The target is a bacterial addiction module toxin of the HicA family: MARITPIHWRKLLKIFQAEACILVGQTGDHLELKKAGAKRRIVIPKYRDIPVFIIENNLKTAGISRKRYFELQQKV

The starting binder is a nanobody, numbered sequentially along its chain: QVQLQESGGGSVQAGGSLKLSCAASGRIFYVELMGWFRQAPGQDREFVATILRVGVTAYADSVKGRFTISRDNAKNTGYLQMNSLKPEDTAVYYCAATVYGLDDPDRPYLYWGQGTQVTVSS

Predicted starting complex, target first:
């Protein structure tokens, strides 16, 4: 069983962009994305190693399954 | 700074085809995401299609099977082939790109094109 592990913010950004999440805002500390047709925003902090709980929360908000997440990791 | 230049819009009969282009220029390190959004009068801007540098694509359900997004990374140019056009595809189409510039390669910025009109007559 594959485990979600910390990853770099650039990698996480690519994964969400592959699911049609678009950068809509940015401060020096975090990126804001919005999935097309959704009202809720996804926030990616610009960490070298994003904690697993942030990744899991972002996947839930974007409606991305664990299986799809691991598939995208290999593609981006 | 970075600029997006759109081309290829116009008028066409229902069932026809158009190909949009979007060329990114300026102080570019690389373009990660290129895509298209559209806005019809009185409507919110809606997602159409995106493509990542590595070729991963996403499409809105309303255009799947009819539109194909592609890109030429050497030219920093994206393309949207629109087939089987319908009157409901009529809108201003906006190119969008997430770009890492040469001055700050750790900060992605979203850029938009000027918009190009696509009109599909029944």
């Amino acid at each position: 069983m594959a485990r979600i592990t910390p990853i770099h913010w650039r990698k996480l950004l690519k994964i969400f962009q592959a699911e049609a999440c678009i950068l809509v805002g940015q401060t020096g500390d975090h990126l804001e994305l919005k999935k097309a047709g959704a009202k809720r925003r996804i926030v990616i902090p610009k960490y070298r190693d994003i904690p697993v709980f942030i990744i899991e929360n972002n996947l839930k908000t974007a409606g991305i399954s664990r299986k799809r997440y691991f598939e995208l990791q290999q593609k981006v | 700074q970075v600029q997006l230049q759109e081309s290829g819009g116009g008028s066409v009969q229902a069932g026809g085809s158009l190909k949009l282009s979007c060329a990114a220029s300026g102080r570019i390190f690389y373009v990660e995401l290129m895509g298209w959004f559209r806005q019809a009068p009185g409507q919110d801007r809606e997602f159409v299609a995106t493509i990542l540098r590595v070729g991963v694509t996403a499409y809105a359900d309303s255009v799947k099977g009819r539109f194909t997004i592609s890109r030429d990374n050497a030219k920093n140019t994206g393309y949207l082939q629109m087939n089987s056009l319908k009157p409901e595809d009529t809108a201003v189409y906006y190119c969008a790109a997430t770009v890492y510039g040469l001055d700050d390669p750790d900060r992605p910025y979203l850029y938009w094109g000027q918009g190009t009109q696509v009109t599909v007559s029944s």

All structures and binding outcomes here are predictions from modeled interfaces, not measurements.

Q: In round 1, what is the expected effect on binding of R107K, in the binder's CDR3?

A: It is expected to have little or no effect, so the starting design remains the parent. R107 sits near the like charge of target K46, whereas K107 packs against target Q26. The mutation keeps a long, positive side chain, which may be why so little changes.

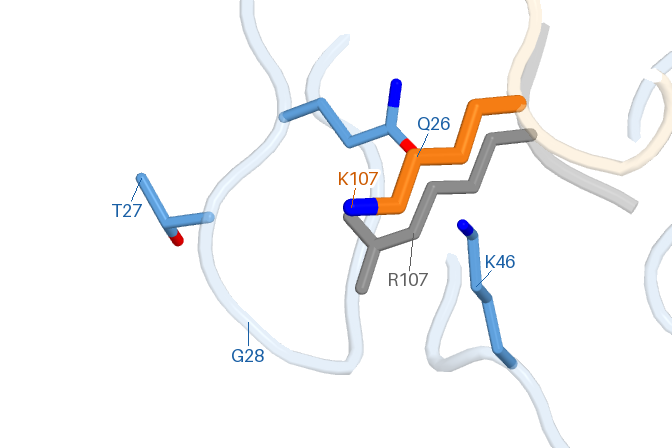
R107K with target Q26, T27, G28 and K46, showing the old side chain in gray, the new one in orange and target residues in blue. Throughout, dashed lines are the polar contacts of just the one model drawn; some don't hold up in repeat predictions, and the text doesn't count them.

Q: Gain, loss or no change from Y100M, also in CDR3?

A: A large predicted loss, and the mutation is dropped. Y100 only grazes target W9, R10 and L13, yet with methionine no reliable binding pose emerges. Such light contact does not explain the loss. The flat, rigid ring may support the loop in a way a flexible chain cannot.

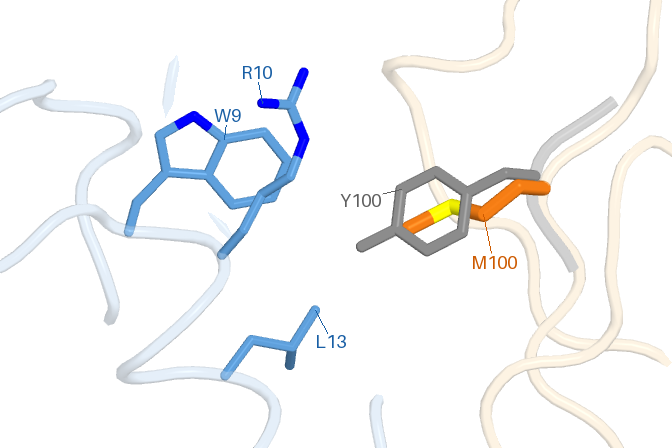
Y100M with target W9, R10 and L13.

Q: Would T98M, near the start of CDR3, tighten or loosen the grip on the target?

A: Loosen it greatly, by prediction, so the parent stays. T98 forms a hydrogen bond with target Q17, while the methionine variant has no convincing pose. Methionine lacks the hydroxyl and needs more room, and either difference could be responsible.

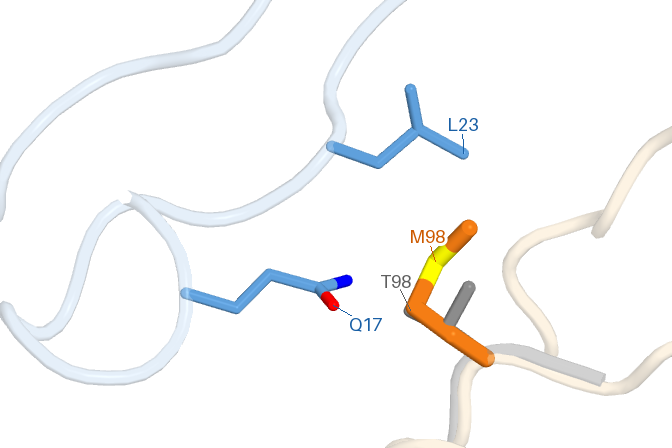
T98M laid onto the parent's pose, with target Q17 and L23.

Q: Would V56P, in CDR2, likely compromise the binder's hold on the target?

A: Yes, the predicted hold is far weaker, and valine stays. V56 rests against target A18 and K75, but with proline the binder cannot be placed with confidence. Proline restricts the backbone and replaces a branched side chain, so it may disturb both loop shape and packing.

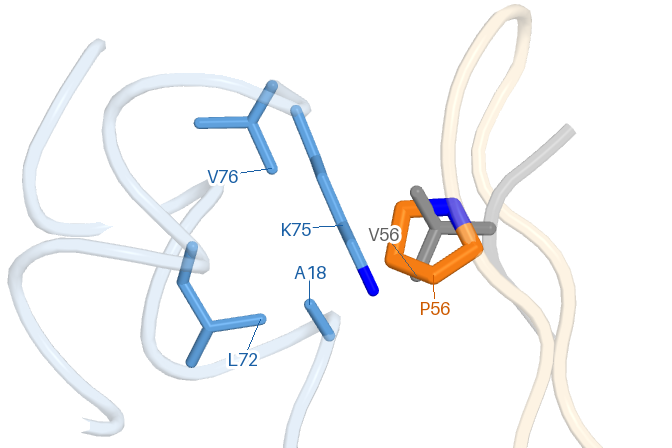
V56P laid onto the parent's pose, with target A18, L72, K75 and V76.

Q: What should we expect of binding after L52F, in CDR2?

A: It is expected to diminish sharply, and the mutation is discarded. L52 lies against Q17 and A18 on a target helix, and the phenylalanine variant yields no dependable pose. Both residues are hydrophobic, which suggests that the larger, stiffer ring is a poor fit for the space.

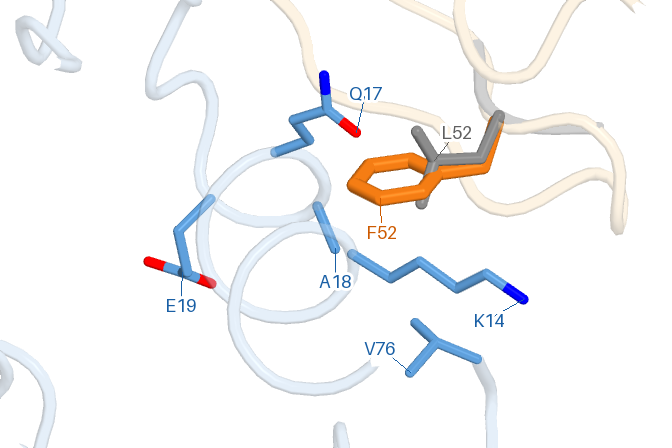
L52F laid onto the parent's pose, with target K14, Q17, A18, E19 and V76.

Q: Is L33W, in CDR1, a gain, a loss or no change?

A: A predicted gain, and this design becomes the parent. L33 packs against target Q17 and I22. W33 gives up I22 but still covers Q17 and adds a hydrogen bond to its backbone. Tryptophan offers a broad ring with an NH donor, which plausibly suits an exposed backbone carbonyl.

The binder's CDR2 contacts shift too. T50 now meets target A20, L52 trades target Q17 for K14, and V56 loses target A18.

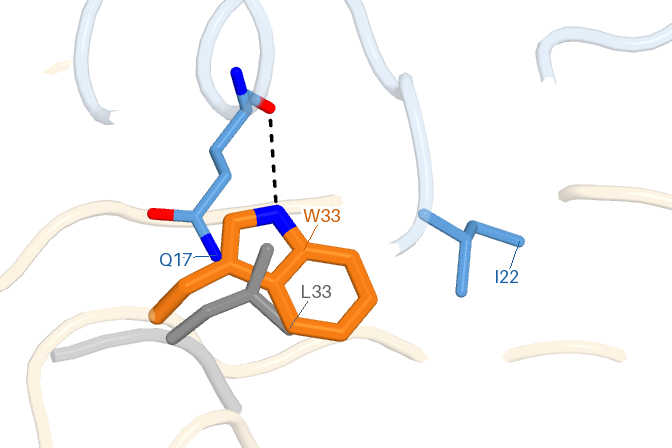
L33W with target Q17 and I22.

Q: Does Y100F tighten or loosen the grip?

A: Neither, likely, in the model, so tyrosine is kept. In this parent Y100 leans on target R10. F100 leans on target W9 instead, and binder P108 loses touch with target L13. Given the methionine result, the ring seems to matter much more than its hydroxyl.

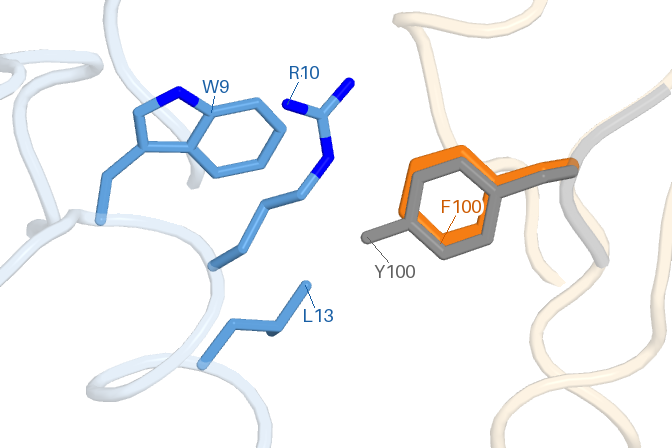
Y100F with target W9, R10 and L13.

Q: Is W33F likely to compromise the hold?

A: Yes, the predicted hold weakens, and W33 stays. F33 packs against target Q17 and I22, as leucine did, but cannot donate the hydrogen bond to the Q17 backbone. Binder L52 gains contact with target Q17, and binder W112 with target I22. Meanwhile target R10 loses its hydrogen bonds to binder Y30 and the P105 backbone, along with its packing against Y100.

Both leucine and phenylalanine trail tryptophan, which points to its donor, its greater size or both.

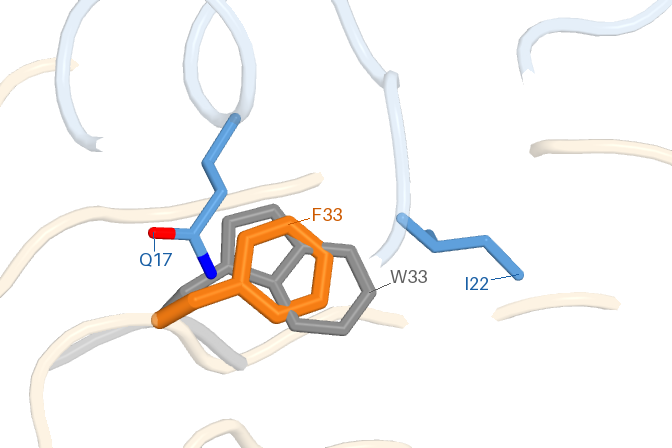
W33F with target Q17 and I22.

Q: Briefly, how is V56A expected to affect binding?

A: It is expected to diminish binding greatly, and is not kept. V56 touches target K75 in this parent, while the alanine variant has no trustworthy pose. Alanine does not restrict the backbone as proline does, so the two results together suggest that valine's branched bulk matters, for packing or for shaping CDR2.

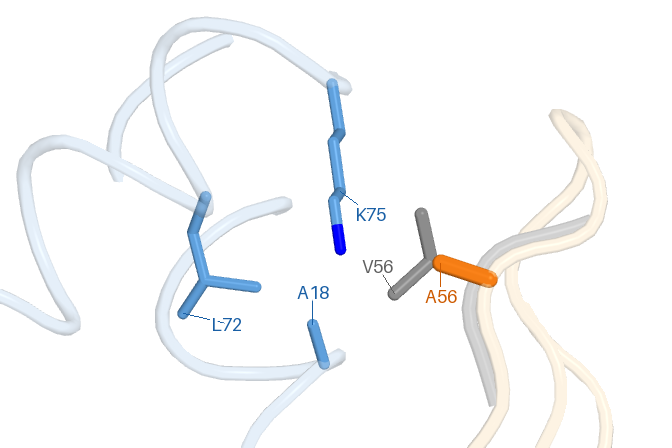
V56A laid onto the parent's pose, with target A18, L72 and K75.

Q: Gain, loss or no change from T50K, in CDR2?

A: A large loss is predicted, so the parent is unchanged. T50 sits against the small target residue A20, and with lysine the modeled pose becomes uncertain. A long, charged side chain probably finds too little room here, even with the acidic target E19 nearby.

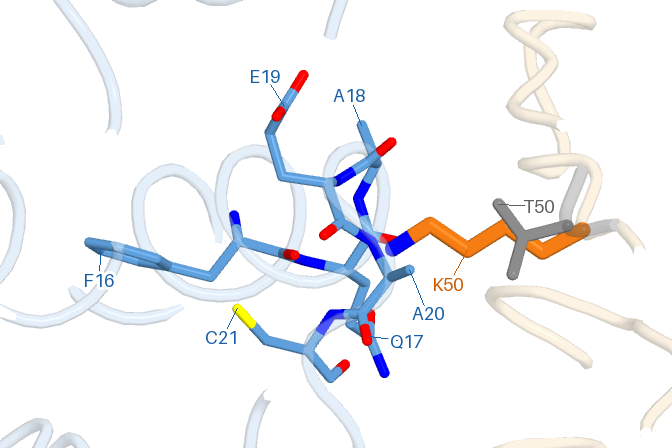
T50K laid onto the parent's pose, with target Q17, A18, E19 and A20 among the residues drawn.

Q: Would L110V, in CDR3, make the grip tighter or looser?

A: Probably neither, according to the prediction, and leucine remains. L110 packs against I22 on a target strand. The shorter V110 meets the neighboring L23 instead, while binder W112 picks up target I22. The hydrophobic patch stays covered, which may explain the tolerance.

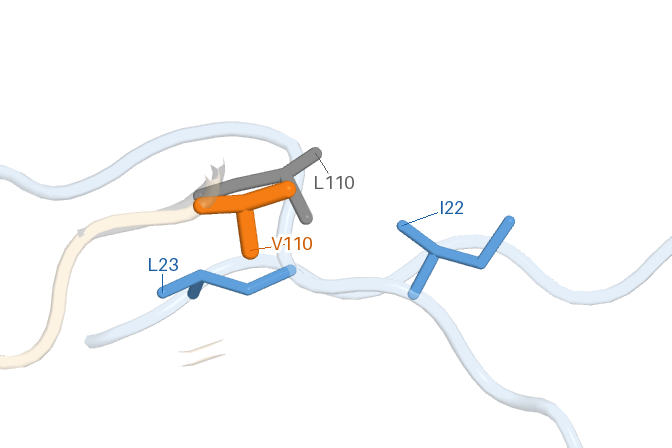
L110V with target I22 and L23.

Q: Would Y100S put the binder's hold at risk?

A: Yes, it is predicted to compromise the hold severely, and is dropped. Y100 packs against target R10, whereas the serine variant settles into no credible pose. Serine has a hydroxyl but no ring, further evidence that the aromatic body is the useful part of tyrosine.

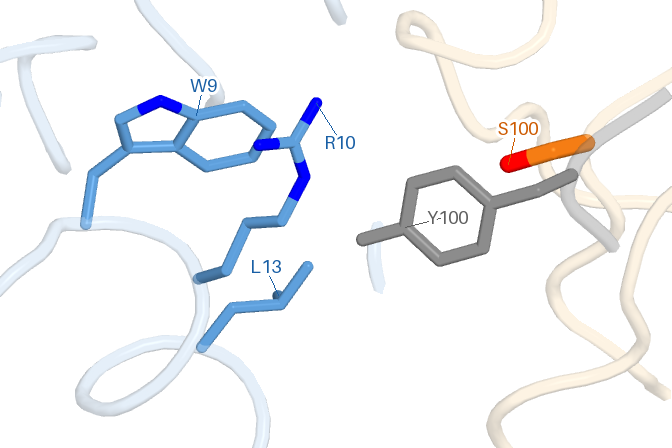
Y100S with target W9, R10 and L13.

Q: What is the expected effect of Y100N on binding?

A: Binding is expected to fall steeply, so Y100 stays. Where tyrosine rests on target R10, asparagine makes no lasting contact with the target. R10 also loses its hydrogen bonds to binder Y30 and the P105 backbone, and its salt bridge with binder D106. New packing between binder T98 and target L23 does not compensate. The ring may help organize the contacts around R10.

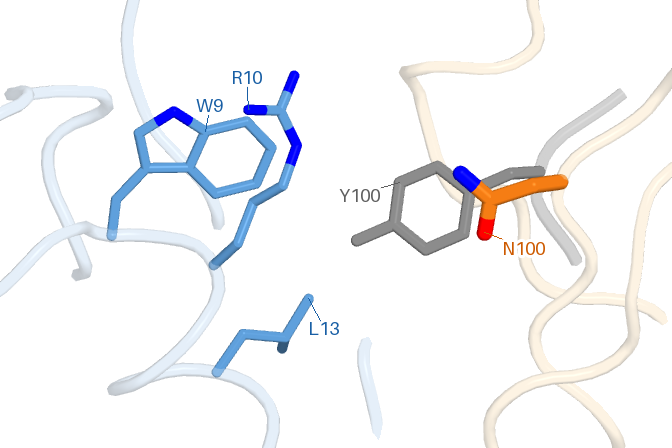
Y100N with target W9, R10 and L13.

Q: Does Y109Q, in CDR3, bring a gain, a loss or no change?

A: A predicted gain, and the new parent carries L33W/Y109Q. Tyrosine and glutamine alike only brush target L23, and the backbone of binder P108 actually loses its hydrogen bond to target Q26. The contacts do not account for this improvement.

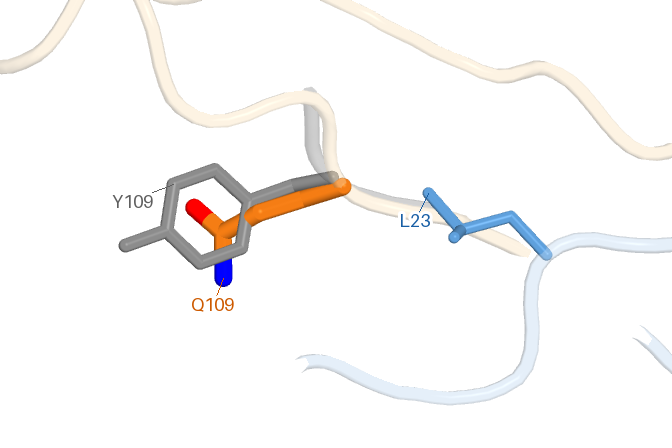
Y109Q with target L23.

Q: Would P105I, in CDR3, tighten the grip or loosen it?

A: Neither, the prediction suggests, so proline is retained. P105 and I105 both form a hydrogen bond with target R10 through the backbone. That bond needs no particular side chain, which probably explains why isoleucine serves about as well.

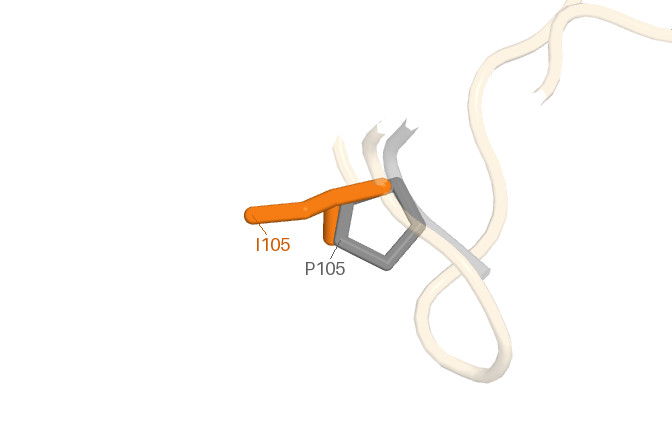
P105I, with no target residue near enough to be drawn.

Q: Would Y100N likely compromise the hold of the L33W/Y109Q parent?

A: Yes, the predicted hold is again far weaker, and the mutation is discarded. Tyrosine's packing against target R10 disappears, and N100 finds no stable partner on the target. Binder Y30 and P105 lose their hydrogen bonds to R10, and binder P108 comes away from target W9, although binder T98 again reaches target L23. The apparent need for a ring persists with Q109 in place.

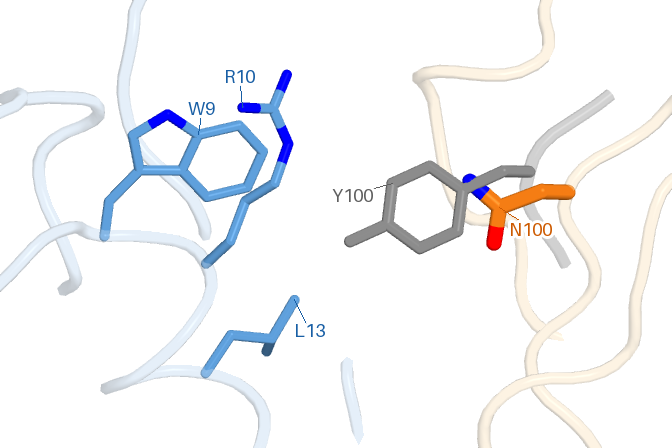
Y100N with target W9, R10 and L13.

Q: How is binding expected to respond to A58K, in CDR2?

A: Binding is expected to be enhanced, and the mutation is carried forward. A58 hardly reaches target A18. K58 lays its long side chain against target E19 and A20 and forms a salt bridge with E19, a likely source of the gain. Unlike position 50, this site seems to give lysine both room and a route to an opposite charge.

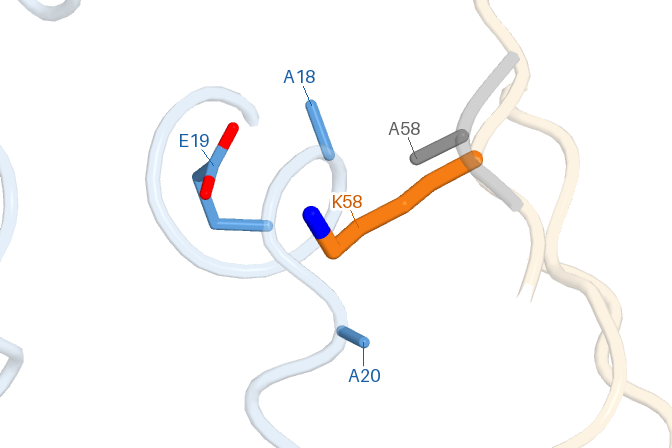
A58K with target A18, E19 and A20.

The best design overall is L33W/A58K/Y109Q, with a confidently modeled interface and far better predicted binding than the start: QVQLQESGGGSVQAGGSLKLSCAASGRIFYVEWMGWFRQAPGQDREFVATILRVGVTKYADSVKGRFTISRDNAKNTGYLQMNSLKPEDTAVYYCAATVYGLDDPDRPQLYWGQGTQVTVSS

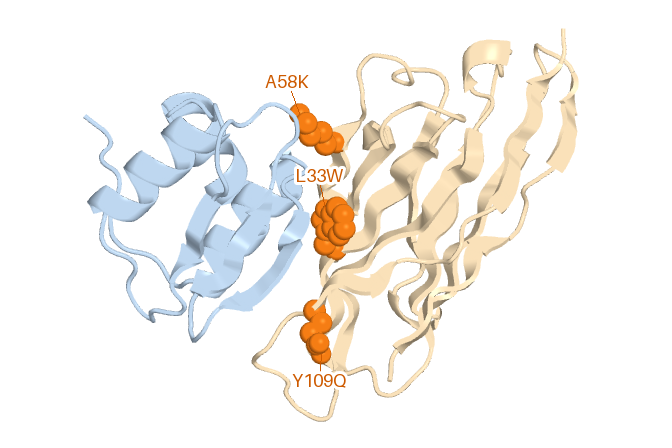
The whole final complex, with the target in pale blue, the binder in pale orange and the side chains that differ from the start as orange spheres.

Q: What does this target want from a binder?

A: Around target Q17, the predictions favor tryptophan at binder position 33, bonding to the backbone, and a small hydrogen-bonding threonine at 98. In CDR2 they favor compact side chains: T50 against target A20, L52 against target K14, A18 and V76, and V56 against target K75. Lysine at 58 complements target E19.

Near target W9 and R10, they favor an aromatic ring at binder position 100, either tyrosine or phenylalanine. Glutamine is preferred to tyrosine at 109, for reasons that remain unclear, while 105, 107 and 110 each tolerate the substitution tried.

Other binder residues carry the modeled interface but are untested. D106 forms a salt bridge with target R10, P108 covers target W9, L13, L23 and L31, and E32 rests on target K14. Framework residues F37 and F47 meet target I22 and A20, respectively.

The predictions argue against removing the ring at binder position 100, putting bulkier side chains at 50, 52 or 98, replacing V56 with alanine or proline, and trading W33 for a smaller hydrophobic residue.